# Substitutions in a minibinder against a peptidase C39-like protein

The target is a peptidase C39-like domain-containing protein from Saprolegniaceae.

Target sequence: MATVRQVRQTDFTAAKGNSLQACIASLRGVELDAVPNFILDPSGYMPAINRYLAPQGLTFEKINLAADGSVPADTSLLQPGSAVVLRGKSPRGDFGHVVVARVEASGQAFEPIMDPHPDDAFLDGPGQWVGVLVPTAIARA

Starting binder: NEAENRALFEAFFRDPELRRIFEELRRNVRRDPEKTKELFRRLVERSGLTPAQFRVLFREQGVLEDPLDQDELFDELMR

Predicted complex (target, then binder):
Amino acid sequence: MATVRQVRQTDFTAAKGNSLQACIASLRGVELDAVPNFILDPSGYMPAINRYLAPQGLTFEKINLAADGSVPADTSLLQPGSAVVLRGKSPRGDFGHVVVARVEASGQAFEPIMDPHPDDAFLDGPGQWVGVLVPTAIARA
Amino acid sequence: NEAENRALFEAFFRDPELRRIFEELRRNVRRDPEKTKELFRRLVERSGLTPAQFRVLFREQGVLEDPLDQDELFDELMR
């Protein structure tokens, strides 16, 4: 069963909120400031995360969820008990938010376990995608 | 750099046709993906901005409010 470091975001606006930075810091067990603020990278957030992770032997793999939040068939990356980034609608407005979640025993659902936002309200409605930290050797296989 | 980007963005918005296309793109971004992609191609062709400069421009102009949604939109437009 995964446990993760609680990391709070420091910007709470819709346009500049750094919850993604906090989620990656949480998964890596480091302080917020040890992780780049990926939303500032002119190449986009996915290349920014992967550039940060590459020296650590990891890749960030995004898995889009169905409209109801269900996991698409035939994905083996979602190991039960592991921690992932979970994207969904913010409970604070019409914009997105990310939290850290644990993959449930079925591999088909997620339990939020770390919210970068201090209100600990997590997400409103079904998840939209998950981001998984995968060892680079496995990702190439 | 920041100063070069500011000058380029100011020149971009001085062109009435670029302003018109950009405004039309904003109106279509949540409604018509194919129209949005067509308008984006026209912006690229006429302006000469690089992809990285456009990503910064889209962020500064708030084409979508959420930065992850905006990056995903931009990646789709480049595809």
């Amino acid at each position: 069963m995964a446990t993760v470091r609680q990391v709070r975001q420091t910007d709470f606006t819709a346009a500049k909120g750094n919850s993604l930075q906090a989620c990656i810091a949480s998964l890596r067990g480091v302080e917020l400031d040890a992780v780049p603020n990926f939303i500032l990278d002119p190449s986009g957030y996915m290349p920014a995360i992967n550039r940060y992770l590459a020296p650590q032997g990891l890749t960030f793999e995004k898995i889009n969820l169905a409209a109801d939040g269900s996991v698409p068939a035939d994905t083996s990356l979602l190991q039960p008990g592991s921690a992932v980034v979970l994207r969904g609608k913010s409970p604070r407005g019409d914009f997105g938010h990310v939290v850290v979640a644990r993959v449930e025993a079925s591999g088909q659902a997620f339990e939020p376990i770390m919210d970068p936002h201090p209100d600990d309200a997590f997400l409103d409605g079904p998840g939209q995608w998950v981001g998984v930290l995968v060892p680079t050797a496995i990702a190439r296989a | 750099n920041e100063a070069e980007n500011r000058a380029l963005f100011e020149a971009f918005f001085r062109d009435p046709e670029l302003r018109r296309i950009f405004e039309e793109l904003r109106r279509n971004v949540r409604r018509d993906p194919e129209k949005t992609k067509e308008l984006f191609r026209r912006l690229v062709e006429r302006s000469g901005l690089t992809p990285a400069q456009f990503r910064v421009l889209f962020r500064e102009q708030g084409v979508l409010e959420d930065p992850l949604d905006q990056d995903e939109l931009f990646d789709e437009l480049m595809r």

All structures here are models, and every effect on binding is a prediction drawn from them, not a measurement.

## R55L

Binder R55, in helix 4, lies against target P42, S43 and G44 and hydrogen-bonds to the backbone of P42 and S43. Computed binding for R55L is far weaker. The variant has no reliable bound pose, probably because leucine lacks the reach and polar tip to engage that backbone.

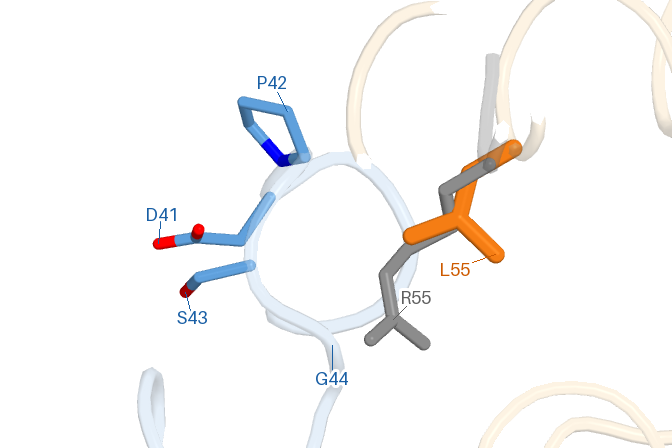
R55L beside target D41, P42, S43 and G44, with the old side chain gray, the new one orange and target residues blue. Here and below, any dashes link polar atoms that lie close in one sampled model; the description keeps to bonds found in a majority of the models.

## D69H

Binder D69, in helix 5, forms a salt bridge with target R87. If D69H is introduced, the target is predicted to find a much looser partner. No convincing complex emerges, which suggests that R87 needs a negative charge opposite it.

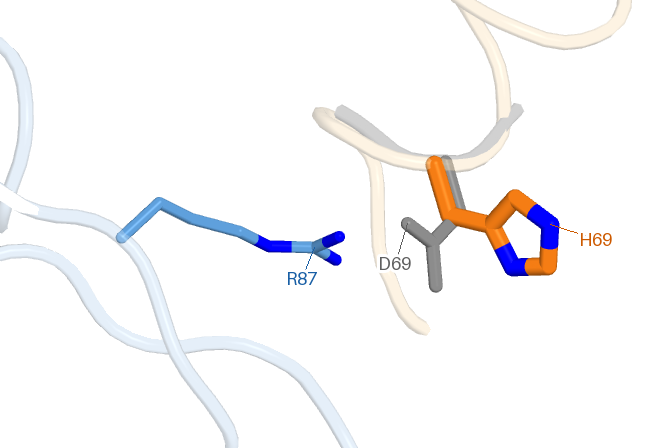
D69H beside target R87.

## D66S

Binder D66, in the loop before helix 5, pairs with target R87 and hydrogen-bonds to the backbone of target G96. Put simply, D66S is expected to make the binder stick far less tightly. The pose changes and serine holds no steady contact, plausibly for want of the carboxylate.

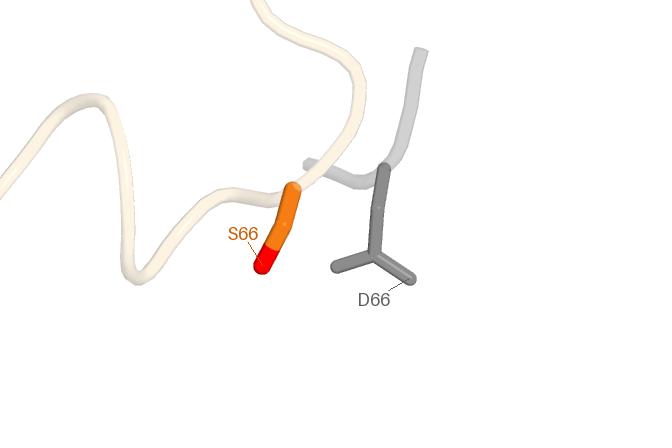
The site of D66S.

## D66E

This substitution keeps the charge facing target R87 but lengthens the side chain by one carbon. Modelled binding is far weaker. The binder again sits differently, with E66 making no lasting contact. Charge alone seems insufficient, so aspartate's short reach may matter too.

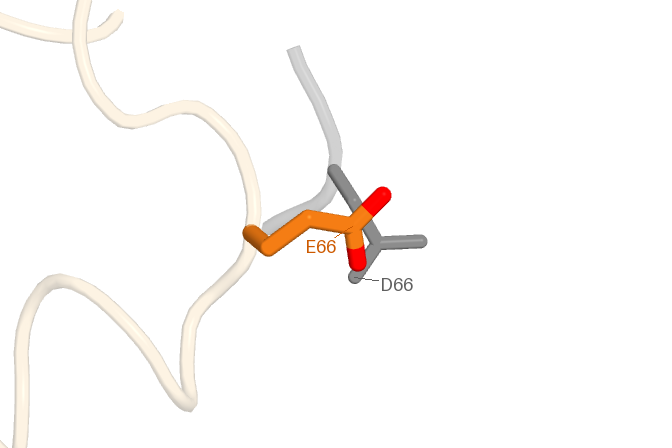
The site of D66E.

## Q70T

Binder Q70, in helix 5, has no steady contact with the target. With Q70T in place, the target is predicted to find a tighter partner. Threonine makes no steady contact either, but binder R59 now rests against target I39, so the benefit may be indirect. Q70T enters the working design.

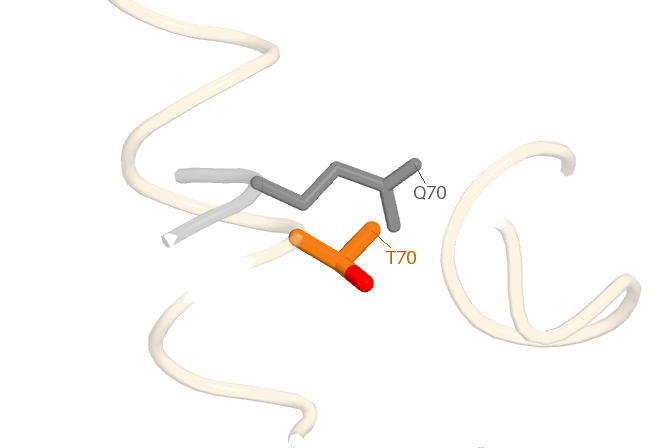
The site of Q70T.

## A52G

Binder A52, in helix 4, sits against target P42. A52G is expected to make the binder stick less tightly. Glycine only grazes the proline, so the missing methyl group may cost a little nonpolar contact, at least in this version of the binder.

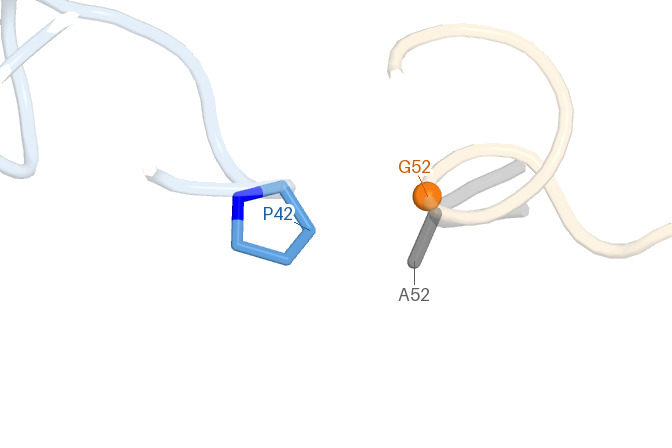
A52G beside target P42.

## R55S

In the working design, binder R55 still covers target P42 to G44 and hydrogen-bonds to the P42 backbone. The computed result for R55S is far weaker binding. The pose shifts and serine has no stable contact. It can donate a hydrogen bond, but is probably too short to deliver one here.

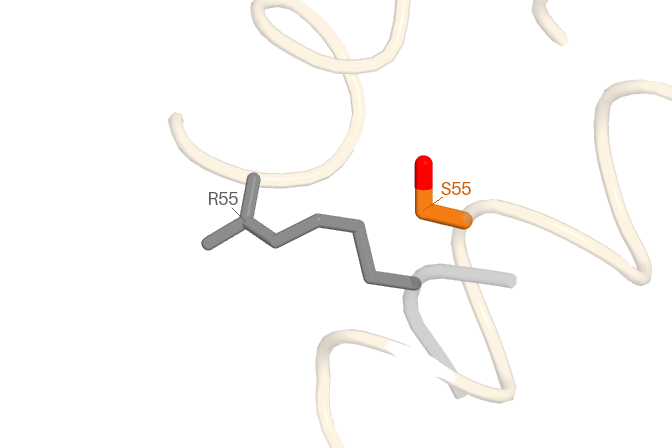
The site of R55S.

## A7R

Binder A7, in helix 1, makes no regular contact with the target. If A7R is built in, the target should find an essentially unchanged partner, as modelled. Arginine also stays out of the interface, which likely explains the tolerance. The working design keeps alanine.

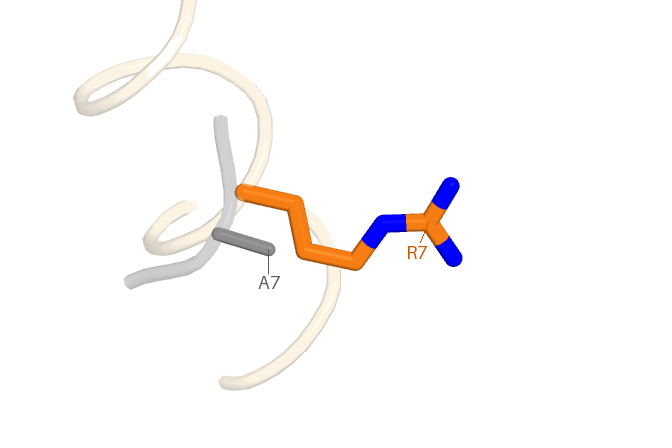
The site of A7R.

## R30P

Binder R30, in a loop, hydrogen-bonds to the backbone of target D94. R30P is predicted to leave the binder sticking about as before. Proline loses that bond and adds no contact, so the interaction appears dispensable. The substitution is not carried forward.

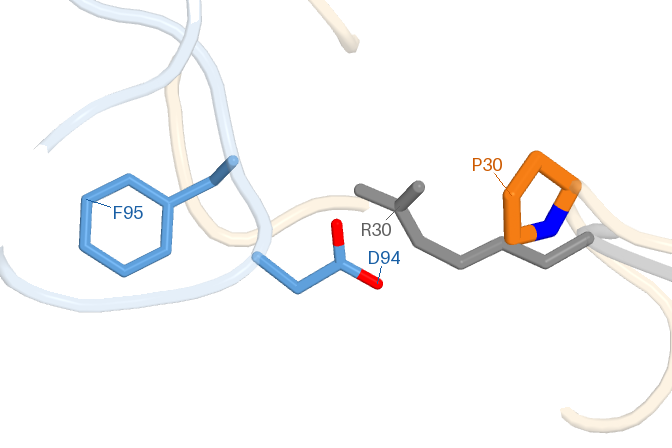
R30P beside target D94 and F95.

## D69N

Binder D69 now hydrogen-bonds to the backbone of target G96 as well as pairing with target R87. D69N keeps the size and removes the charge. Computed binding is far weaker, and no dependable pose is found. Together with D69H, this points to the negative charge as the key feature.

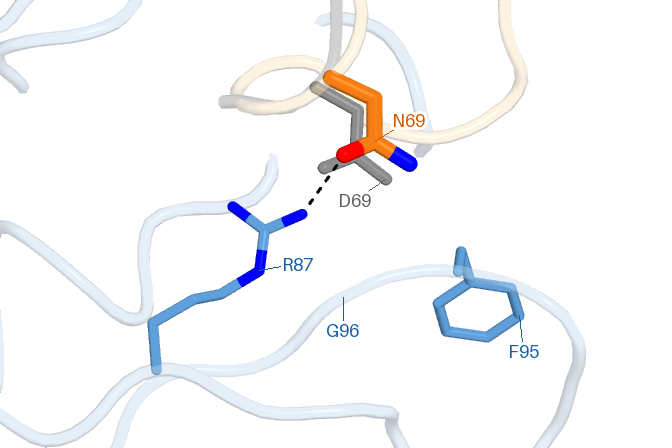
D69N beside target R87, F95 and G96.

## P67W

Binder P67, at the start of helix 5, nestles against target A14, G17 and I39. Given P67W, the target is expected to find a much looser partner. The model cannot place the variant with confidence. Tryptophan may be too bulky for this spot, and it also gives up proline's backbone rigidity.

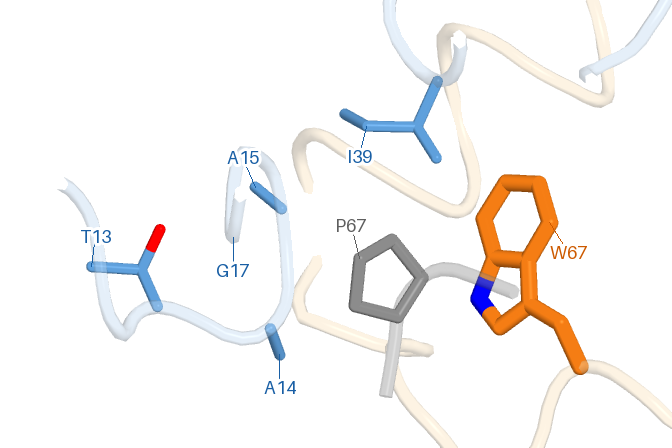
P67W beside target T13, A14, A15, G17 and I39.

## E72L

Binder E72, in helix 5, lies along target Y45, hydrogen-bonds to Y45 and W129, and forms a salt bridge with target K62. E72L makes the binder stick far less tightly in the prediction, leaving no trustworthy pose. Leucine could offer nonpolar contact, but the lost hydrogen bonds and charge probably matter more.

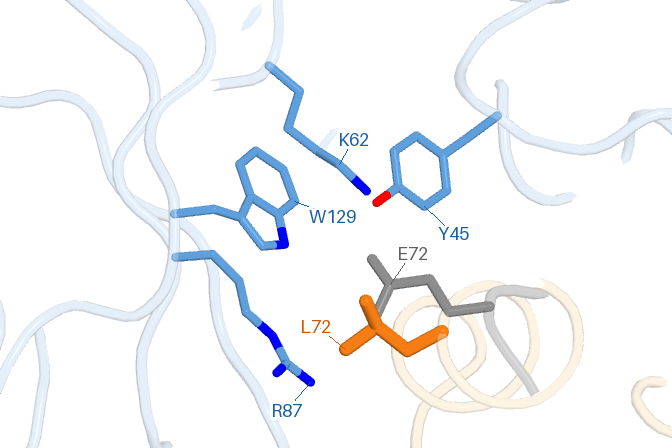
E72L beside target Y45, K62, R87 and W129.

## D71A

Binder D71, in helix 5, touches target Y45 and hydrogen-bonds to its backbone. Computed for D71A: tighter binding to the target. Alanine keeps the Y45 contact without the hydrogen bond, while binder L68 loses touch with target L20. These losses do not explain the gain, though a methyl group may be cheaper to bury against tyrosine than a carboxylate. D71A joins Q70T in the working design.

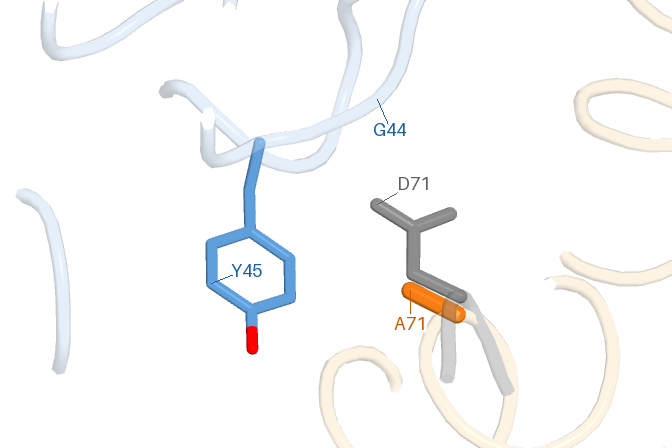
D71A beside target G44 and Y45.

## D66N

In the current working design, the only steady contact of binder D66 is with target F95. If D66N is introduced, the predicted partnership is much looser, with no credible pose. An F95 contact hardly explains such sensitivity. The carboxylate may help shape the loop or complement nearby target R87 even without a persistent salt bridge.

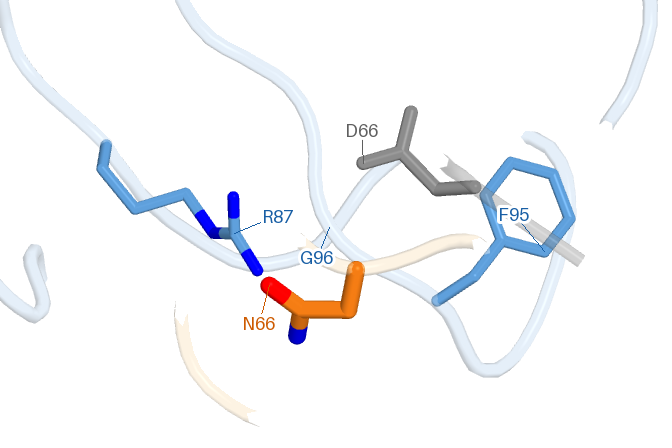
D66N beside target R87, F95 and G96.

## E65Q

Binder E65, in the same loop, also leans on target F95. Put simply, E65Q is expected to leave the binder sticking much as before. Glutamine preserves the contact, suggesting that this position needs no charge. The working design retains glutamate.

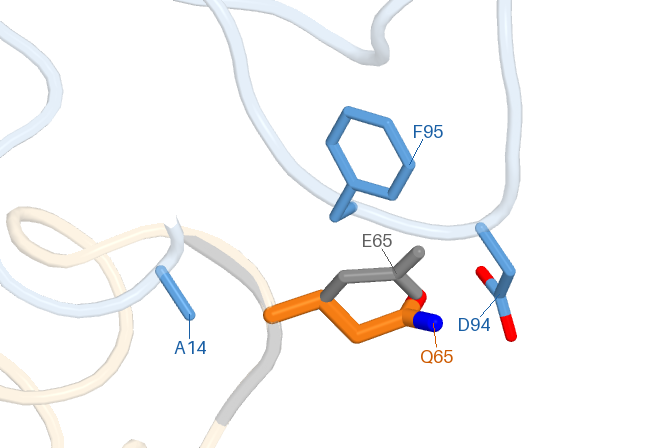
E65Q beside target A14, D94 and F95.

## A52G

A52G is now made in the design carrying both Q70T and D71A, where binder A52 still meets target P42. Computed binding is about unaltered. Glycine again only brushes the proline, so the contacts do not explain why the earlier penalty disappears. The methyl group's value may depend on the rest of the binder. Alanine stays.

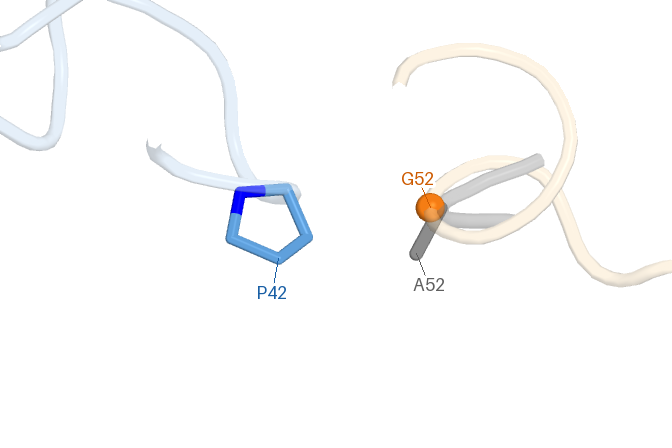
A52G beside target P42.

## R55Y

R55Y puts an aromatic side chain where binder R55 spans target P42 to G44 and bonds to the P42 backbone. The target is predicted to find this an about equal partner. Tyrosine contacts target I39 and P42 and hydrogen-bonds to the I39 backbone. Meanwhile, binder V56 loses target P42, binder R59 loses its packing against I39, and binder E72 loses its salt bridge to target K62.

Unlike leucine and serine, tested in earlier backgrounds, tyrosine combines length with a hydrogen-bonding tip, which may be why it can stand in. The working design keeps arginine.

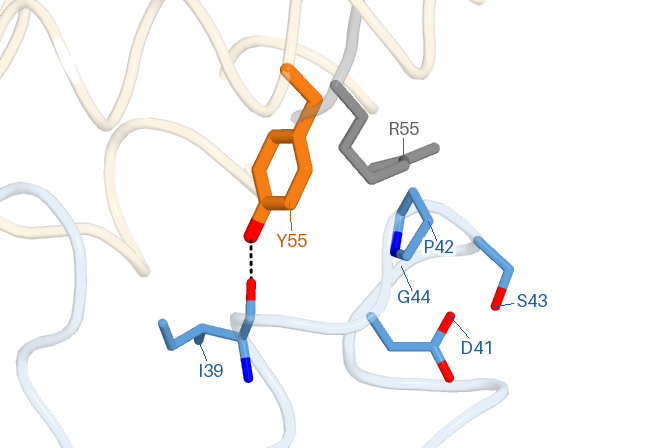
R55Y beside target I39, D41, P42, S43 and G44.

## D66E

D66E is made here with Q70T and D71A present and binder D66 resting on target F95. The variant is predicted to stick far less tightly and has no well-defined pose. Since serine, asparagine and glutamate all fare badly, the position seems to need both aspartate's charge and its length.

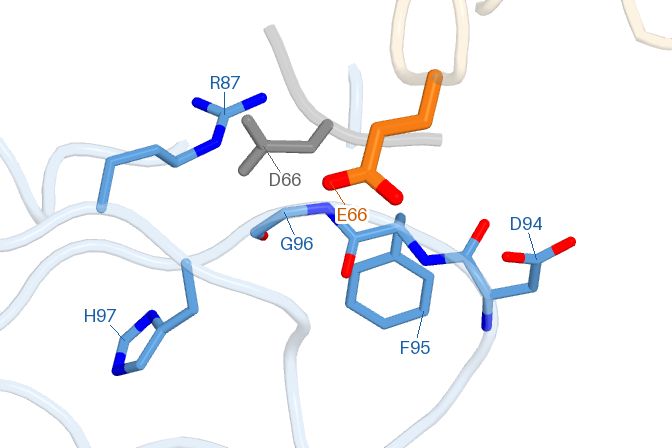
D66E beside target R87, D94, F95, G96 and H97.

## The resulting design

The best design overall carries Q70T and D71A. Its predicted binding is far better than that of the starting binder, and its interface is modelled with confidence.

Final binder: NEAENRALFEAFFRDPELRRIFEELRRNVRRDPEKTKELFRRLVERSGLTPAQFRVLFREQGVLEDPLDTAELFDELMR

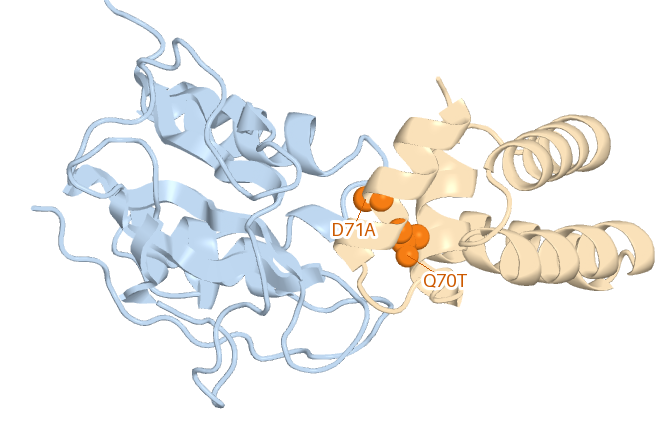
The final complex, with the target pale blue, the binder pale orange and the side chains changed from the start as orange spheres.

## What this target wants

The predictions favor acidic binder residues around target R87. D69 pairs with it and bonds to the G96 backbone, while E72 links target Y45, W129, K62 and R87. Binder position 66 favors aspartate specifically, although its final contact is with target F95. Avoid neutralizing any of these or lengthening D66.

Against the target stretch from I39 to G44, the models favor a long hydrogen-bond donor at binder position 55, arginine or tyrosine, over leucine or serine. Compact proline suits position 67 far better than tryptophan. Binder L68, against target Y45, R87 and W129, and binder V56 and R59, near target P42 and I39 respectively, also contribute contacts but are untested.

The predicted gains come from threonine at binder position 70, which has no steady target contact, and from alanine at 71, against target Y45. Alanine is the safer choice at 52, while positions 7, 30 and 65 tolerate the substitutions tried without a predicted benefit.